The target was a putative zinc-finger domain-containing protein from bacteria.

Target sequence: MNCREIAEFLNDYVAGTLPDAIHSEFEEHLALCPDCQAYLDGYRKTIALLGELSRAAAADAPPAPEDLIQAILAARQRH

Starting minibinder sequence: SIEKLKKIVERIEKFIEFYDKLIEELKAEEDEGAEGIIRHLERIKEELERLKEKYERLIAEKELAAALQ

Backbone model:
Amino acid sequence: MNCREIAEFLNDYVAGTLPDAIHSEFEEHLALCPDCQAYLDGYRKTIALLGELSRAAAADAPPAPEDLIQAILAARQRH
Amino acid sequence: SIEKLKKIVERIEKFIEFYDKLIEELKAEEDEGAEGIIRHLERIKEELERLKEKYERLIAEKELAAALQ
Repeated sequence: MNCREIAEFLNDYVAGTLPDAIHSEFEEHLALCPDCQAYLDGYRKTIALLGELSRAAAADAPPAPEDLIQAILAARQRH
Repeated sequence: SIEKLKKIVERIEKFIEFYDKLIEELKAEEDEGAEGIIRHLERIKEELERLKEKYERLIAEKELAAALQ
């Protein structure tokens, strides 16, 4: 598994929907690639930020933006 | 409150800085395999910048309203 494939499977990995064989390959690559570790770490933290903003949506705060949610979920390319 | 909104902006700025540094590092490595990661991070950063602008406008509006009271 290489960095291109990491981007393709990132959303499914975090969602826990990867087939066992691909999940194992994903984790093996993470163990060897600091850049992919940083990518996953940032991805998870940004999802956590969205959760905090959604819960903190008071009368004076804007709701969580749909565009940011879609950008996070669009980890892989499609034809 | 204005103070809580400013703290949210500071957090968003730290996320933007983190992504800027990671994008620069990936581009400097010149690995074609990282192009998908770079594109995804650039999209996230762009939306974080737009979100920051929305919060900054809201802060400015509340500061003006407070000054007029």

Every structure and binding outcome described here was predicted by computation, and none was measured.

## Mutant 1: G36L

The first edit put leucine in place of Gly36, which lay in the binder's second helix and only grazed target Ala7. Predicted affinity decreased sharply, so the starting design remained the incumbent. The mutant could not be placed reliably on the target, possibly because this spot had little room for a side chain.

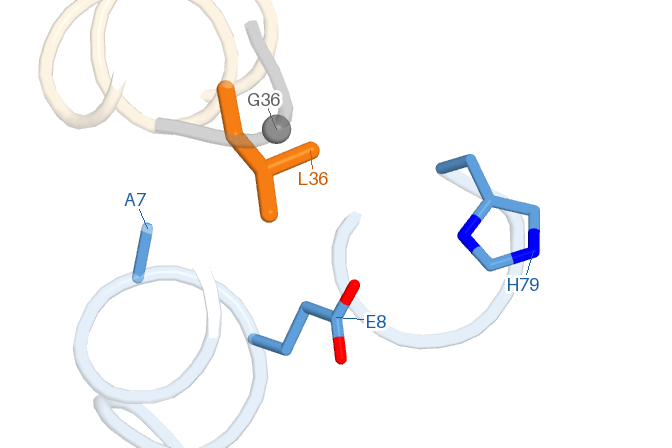
G36L is shown near target Ala7, Glu8 and His79, with the old residue in gray, the new one in orange and the target's residues in blue. These views use one predicted model apiece and draw its polar contacts as dashes; only those that persist from model to model count as bonds in the text.

## Mutant 2: E25D

Glu25, in the binder's first helix, sat near the similarly charged target Asp35. Shortening it to aspartate caused a large decrease in predicted affinity. No dependable binding mode emerged. The edit preserved the negative charge, but that alone did not explain the loss.

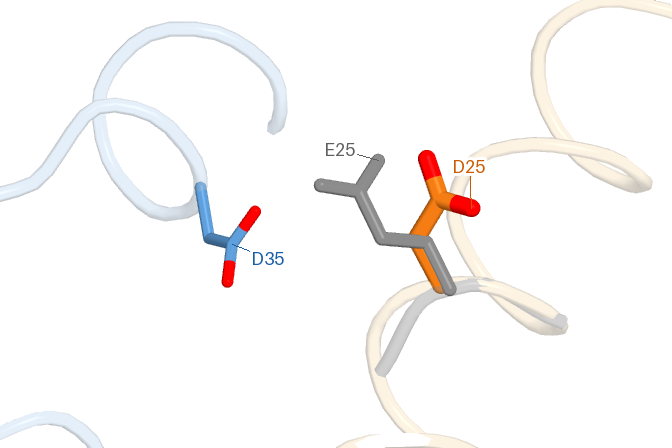
E25D is overlaid on the incumbent's pose beside target Asp35.

## Mutant 3: I8L

I8L exchanged the first-helix isoleucine resting against target Leu53 for its isomer. Predicted affinity decreased. Leu8 still reached the same partner, so the contacts offered no clear explanation, although its different branching may have fitted less well.

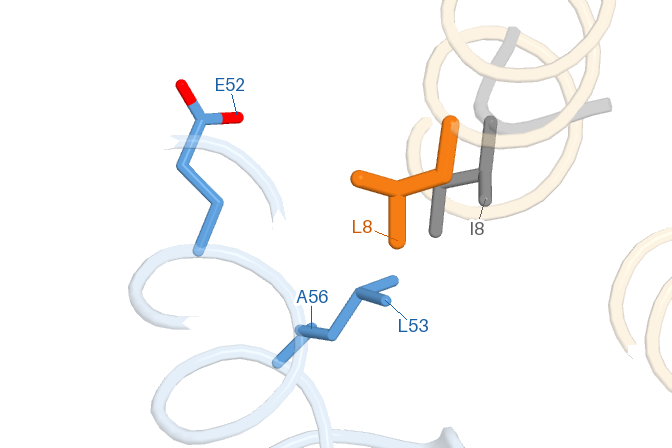
I8L is shown with target Glu52, Leu53 and Ala56.

## Mutant 4: Y19W and L51Y

Two binder side chains were enlarged together. Tyr19 had hydrogen-bonded to target Thr46 and the backbone of Gly42, while Leu51 had leaned on target Pro65. The pair decreased predicted affinity.

Trp19 touched target Gly42, Tyr43 and Thr46, keeping the threonine hydrogen bond but losing the backbone one. Tyr51 met target Leu50 and Leu53. The binder shifted, and its Ile8 left target Leu53, suggesting that the added bulk disturbed the existing fit.

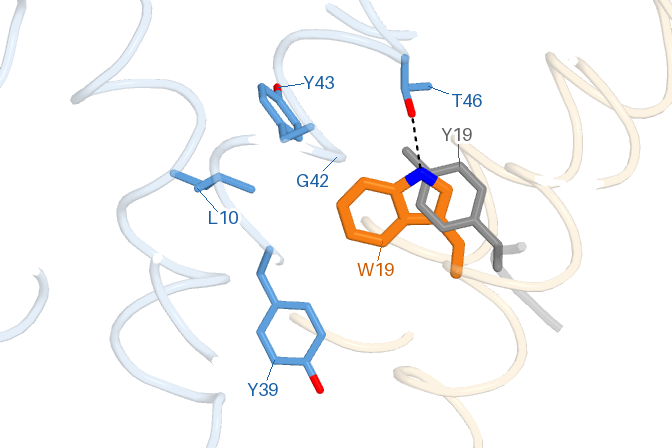
Y19W is shown among target Tyr39, Gly42, Tyr43 and Thr46.

## Mutant 5: L51R and K62H

These second-helix edits replaced Leu51, which touched target Pro65, and Lys62, which lay against target Asp60. A steep decrease in predicted affinity followed, and the binder's placement became uncertain. A charge in a nonpolar contact or the loss of lysine beside an acid could each have been costly.

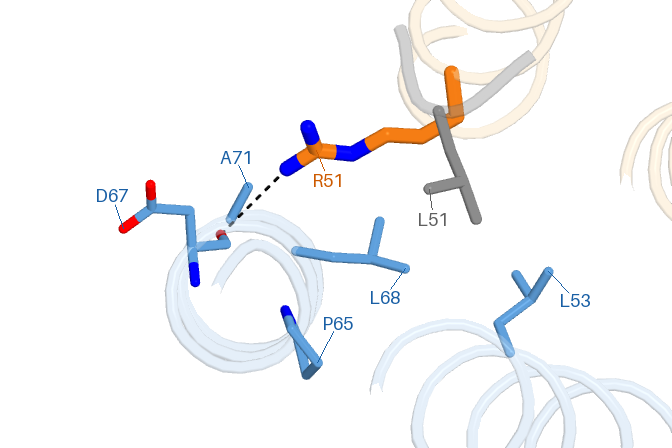
L51R is shown with target Leu53, Pro65, Asp67 and Leu68.

## Mutant 6: L58I

Binder Leu58 made only glancing contact with the target's loop at Asp60, Ala61 and Pro62. With isoleucine there, predicted affinity decreased. The resulting complex was too uncertain to show why such a lightly engaged position mattered.

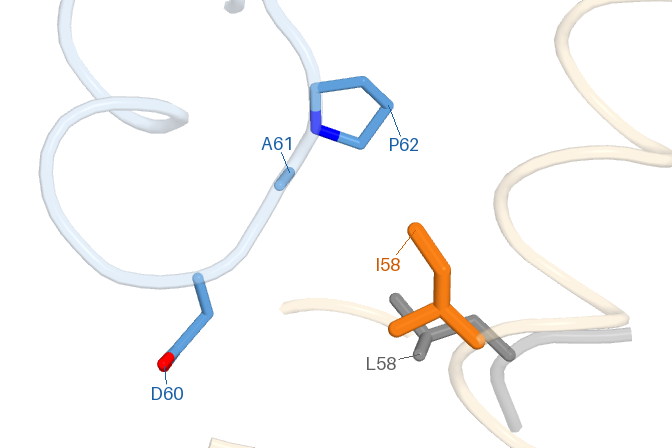
L58I is shown beside target Asp60, Ala61 and Pro62.

## Mutant 7: E29A

E29A removed a first-helix negative charge close to target Asp35. Predicted affinity was essentially unchanged, and the edit was not kept. Ala29 had no consistent partner, suggesting that any repulsion it relieved had been minor.

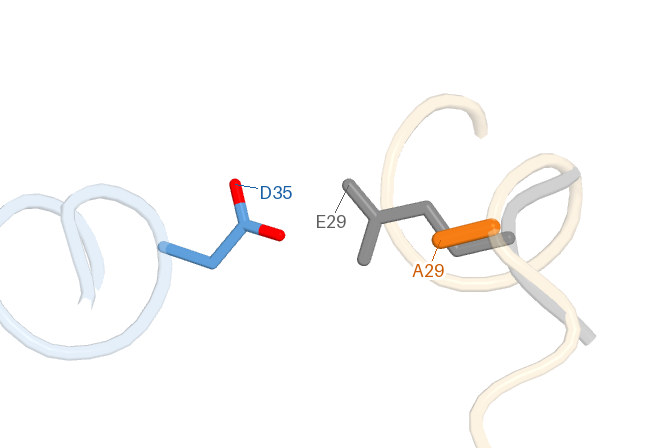
E29A is shown with target Asp35.

## Mutant 8: E25R and L48F

This mutant reversed the charge of Glu25, near target Asp35, and enlarged Leu48, which touched target Leu68. Predicted affinity decreased, even though Arg25 formed a salt bridge with target Asp35 and Phe48 reached target Thr46, Leu49 and Leu68. The added contacts did not account for the loss, and neither edit could be singled out.

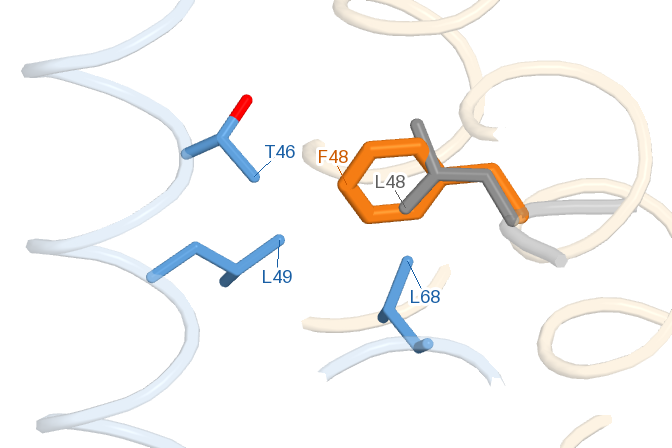
L48F is shown among target Thr46, Leu49 and Leu68.

## Mutant 9: Y19K

Lysine replaced the first-helix tyrosine that lay against target Gly42 and hydrogen-bonded to its backbone and to Thr46. This edit greatly decreased predicted affinity and left no reliable bound arrangement. A flexible, charged chain probably could not replace a flat ring carrying a well-placed hydroxyl.

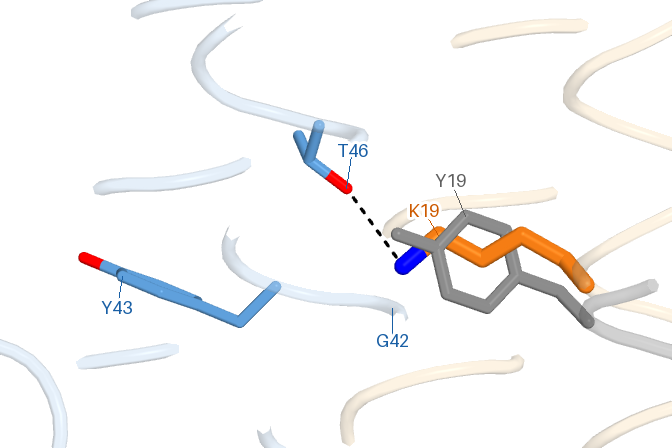
Y19K is shown with target Gly42, Tyr43 and Thr46.

## Mutant 10: L41F and Y55R

Both edits fell in the second helix, where Leu41 contacted target Tyr39 and Tyr55 contacted target Leu53 and Pro62. The decrease in predicted affinity was large, and the new contacts could not be established. Crowding by phenylalanine and lost aromatic packing at position 55 were both plausible causes.

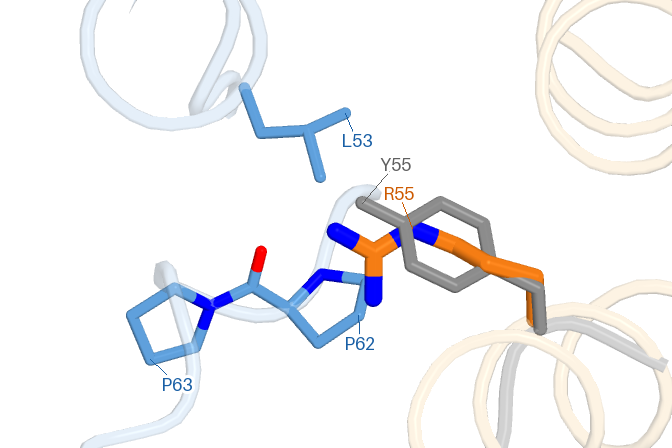
Y55R is overlaid on the incumbent's pose near target Leu53, Pro62 and Pro63.

## Mutant 11: E47Y

Tyrosine replaced second-helix Glu47, which touched target Asp67 and Leu68 and so brought two negative charges together. Predicted affinity increased, and this mutant became the incumbent.

Tyr47 settled against target Leu50 and Pro65, and binder Ile44 gained contact with target Tyr43. Trading repulsion for nonpolar packing apparently outweighed losses elsewhere: binder His40 gave up hydrogen bonds to the backbone of target Ala71 and Ile72, and binder Tyr19 lost its packing against target Gly42.

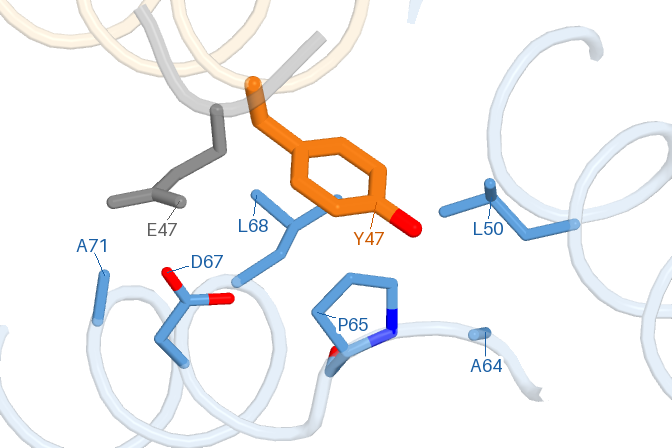
E47Y is shown with target Leu50, Pro65, Asp67 and Leu68.

## Mutant 12: Y19L and Y55W

Two binder tyrosines changed here. Tyr19 still hydrogen-bonded to target Gly42 and Thr46, whereas Tyr55 now only brushed target Leu53. Predicted affinity decreased markedly, with no trustworthy placement of the binder. Leucine's inability to make side-chain hydrogen bonds was a likely factor, though tryptophan's bulk may also have contributed.

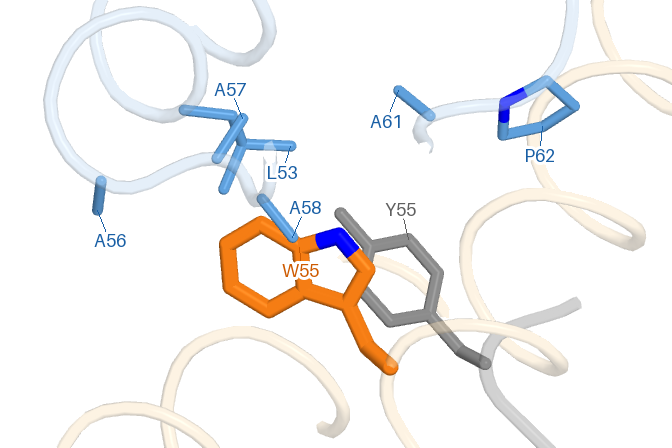
Y55W is shown near target Leu53, Ala56, Ala61 and Pro62.

## Mutant 13: I8M and L58R

Methionine replaced Ile8, against target Leu53, and arginine replaced Leu58, which by now had no stable partner. Predicted affinity stayed about level, so neither edit was carried forward.

Met8 kept the contact, and Arg58 formed a salt bridge with target Asp60. Binder Arg11 and Ile12 also gained packing against target Leu49 and Leu53, respectively. The edits may each have been neutral, or their effects may have cancelled.

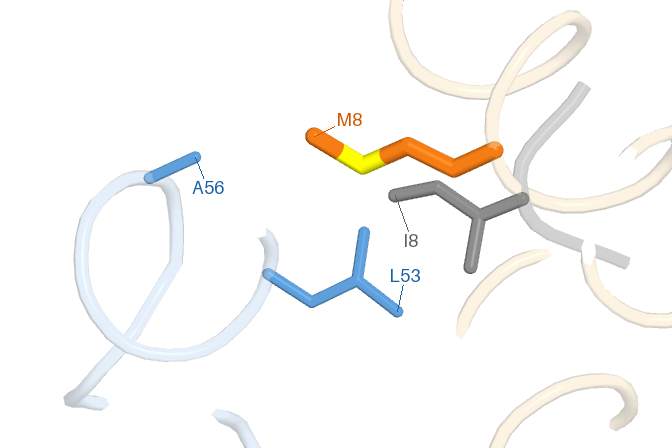
I8M is shown with target Leu53 and Ala56.

## Mutant 14: G36R and L58R

Arginine again replaced the unengaged Leu58, and also Gly36, which skimmed target Ala7. This combination sharply decreased predicted affinity.

Arg36 lay against target Arg4 and Glu8, forming a salt bridge with the latter, and Arg58 again paired with target Asp60. Because L58R had been tolerated alongside I8M, G36R was the likelier cause. As with G36L, the position seemed to disfavor bulk, even when a salt bridge came with it.

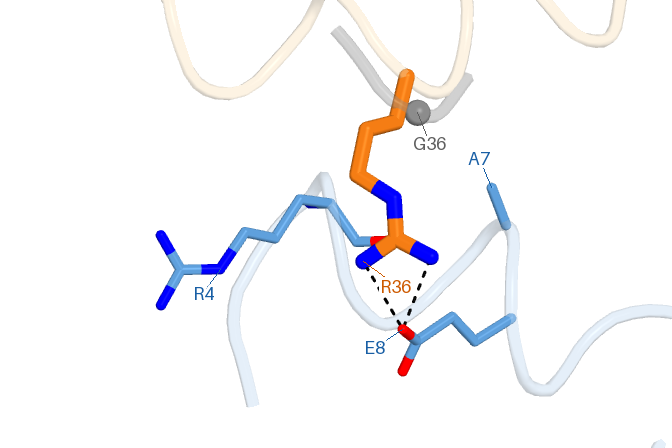
G36R is shown beside target Arg4, Ala7 and Glu8.

## Mutant 15: F15Q

F15Q put a polar amide in place of a first-helix ring that covered target Lys45, Thr46 and Leu49. An increase in predicted affinity followed, and the edit joined E47Y in the incumbent.

Gln15 still touched target Lys45 and hydrogen-bonded to both the backbone and side chain of Thr46. Binder Tyr19 regained its packing against target Gly42 and bonded to the backbone of Tyr43, while binder Arg11 reached target Leu49. Glutamine probably satisfied polar groups that phenylalanine could only cover.

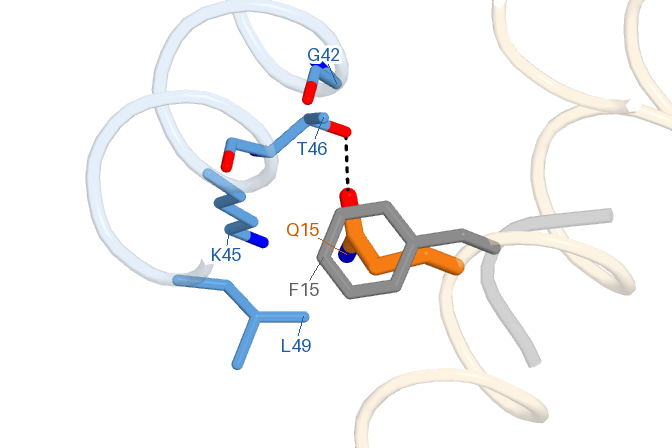
F15Q is shown among target Gly42, Lys45, Thr46 and Leu49.

## Mutant 16: A34I and R43Q

These edits changed Ala34, in the loop between the binder's helices, and second-helix Arg43. The alanine scarcely reached target Cys3, while the arginine formed a salt bridge with target Asp67. Predicted affinity increased, and both edits were kept.

Ile34 rested against target Cys3, whereas Gln43 lost the salt bridge and only grazed target Pro65. Binder Glu25 was also no longer close to target Asp35. Better packing at the loop may have helped, but neither edit was tested alone.

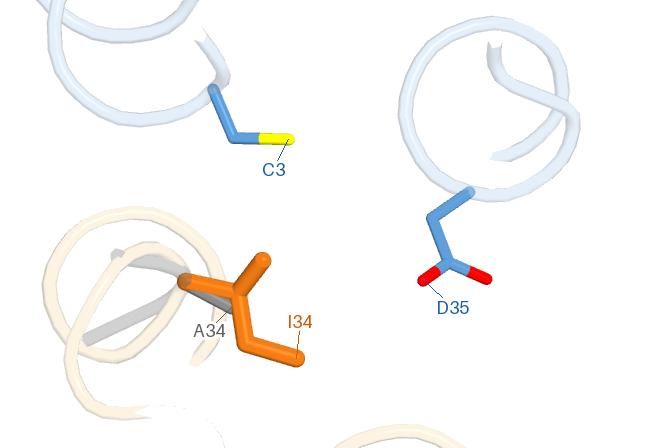
A34I is shown with target Cys3 and Asp35.

## Mutant 17: I8K

I8K introduced a charge where the binder's isoleucine met target Leu53. Predicted affinity decreased steeply. Lys8 found no lasting partner, and the binder shifted. Its Gln15 lost contact with target Lys45 and the bond to the Thr46 backbone, and its Gly33 lost a backbone hydrogen bond to target Arg4. Nonpolar packing at position 8 probably helped hold the binder in register.

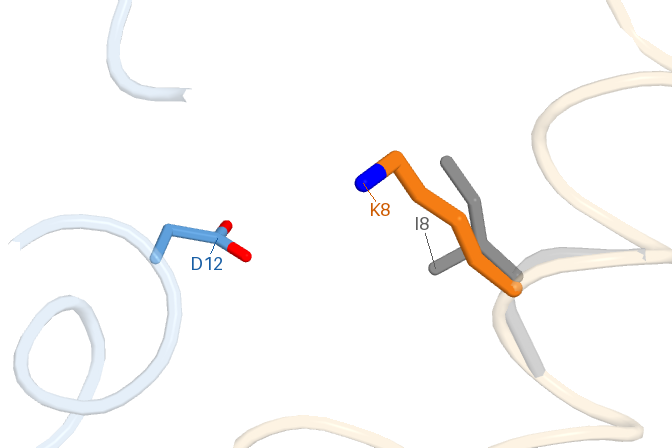
I8K is shown near target Asp12, with the incumbent overlaid on the mutant's pose.

## Mutant 18: I12E and E29R

Glutamate replaced Ile12, which lightly touched target Leu49, and arginine replaced Glu29, near target Asp35. Together they produced a large decrease in predicted affinity and no well-defined complex. An acid beside a nonpolar patch may have cost more than the charge reversal could repay.

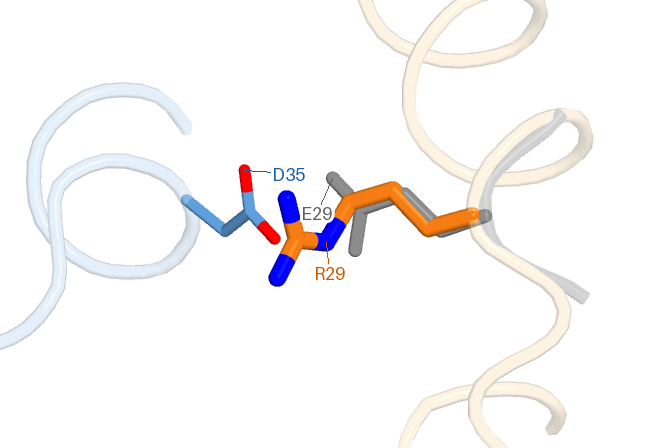
E29R is overlaid on the incumbent's pose beside target Asp35.

## What the predictions favored

The best design was mutant 16, carrying F15Q, A34I, R43Q and E47Y. Its predicted affinity was far higher than the starting design's, and its interface was modelled with confidence.

Final sequence: SIEKLKKIVERIEKQIEFYDKLIEELKAEEDEGIEGIIRHLEQIKEYLERLKEKYERLIAEKELAAALQ

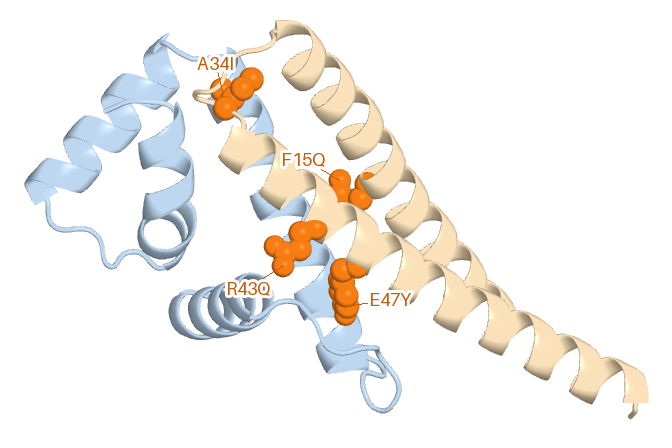
The final complex is shown with the target in pale blue, the binder in pale orange and the side chains that differ from the start as orange spheres.

On the binder's first helix, the predictions favored isoleucine at position 8 against target Leu53, and uncharged hydrogen-bonding residues around target Gly42 and Thr46: glutamine at 15 and tyrosine at 19. Binder Arg11 added a salt bridge to target Glu52.

In the binder's loop, Gly33 bonded to the backbone of target Arg4, and isoleucine at 34, favored together with glutamine at 43, covered target Cys3. On the second helix, Ile37, His40, Leu41 and Ile44 engaged the patch around target Tyr39 and Tyr43. Position 47 favored tyrosine over an acid, its ring finally lying against target Leu50 and the loop from Pro62 to Pro65.

The predictions disfavored bulk at binder position 36, lysine at 8 or 19, and even the conservative edits I8L, E25D and L58I. No mutant whose new side chains added salt bridges increased predicted affinity. Overall, they favored close nonpolar packing and well-placed neutral hydrogen bonds over added charge.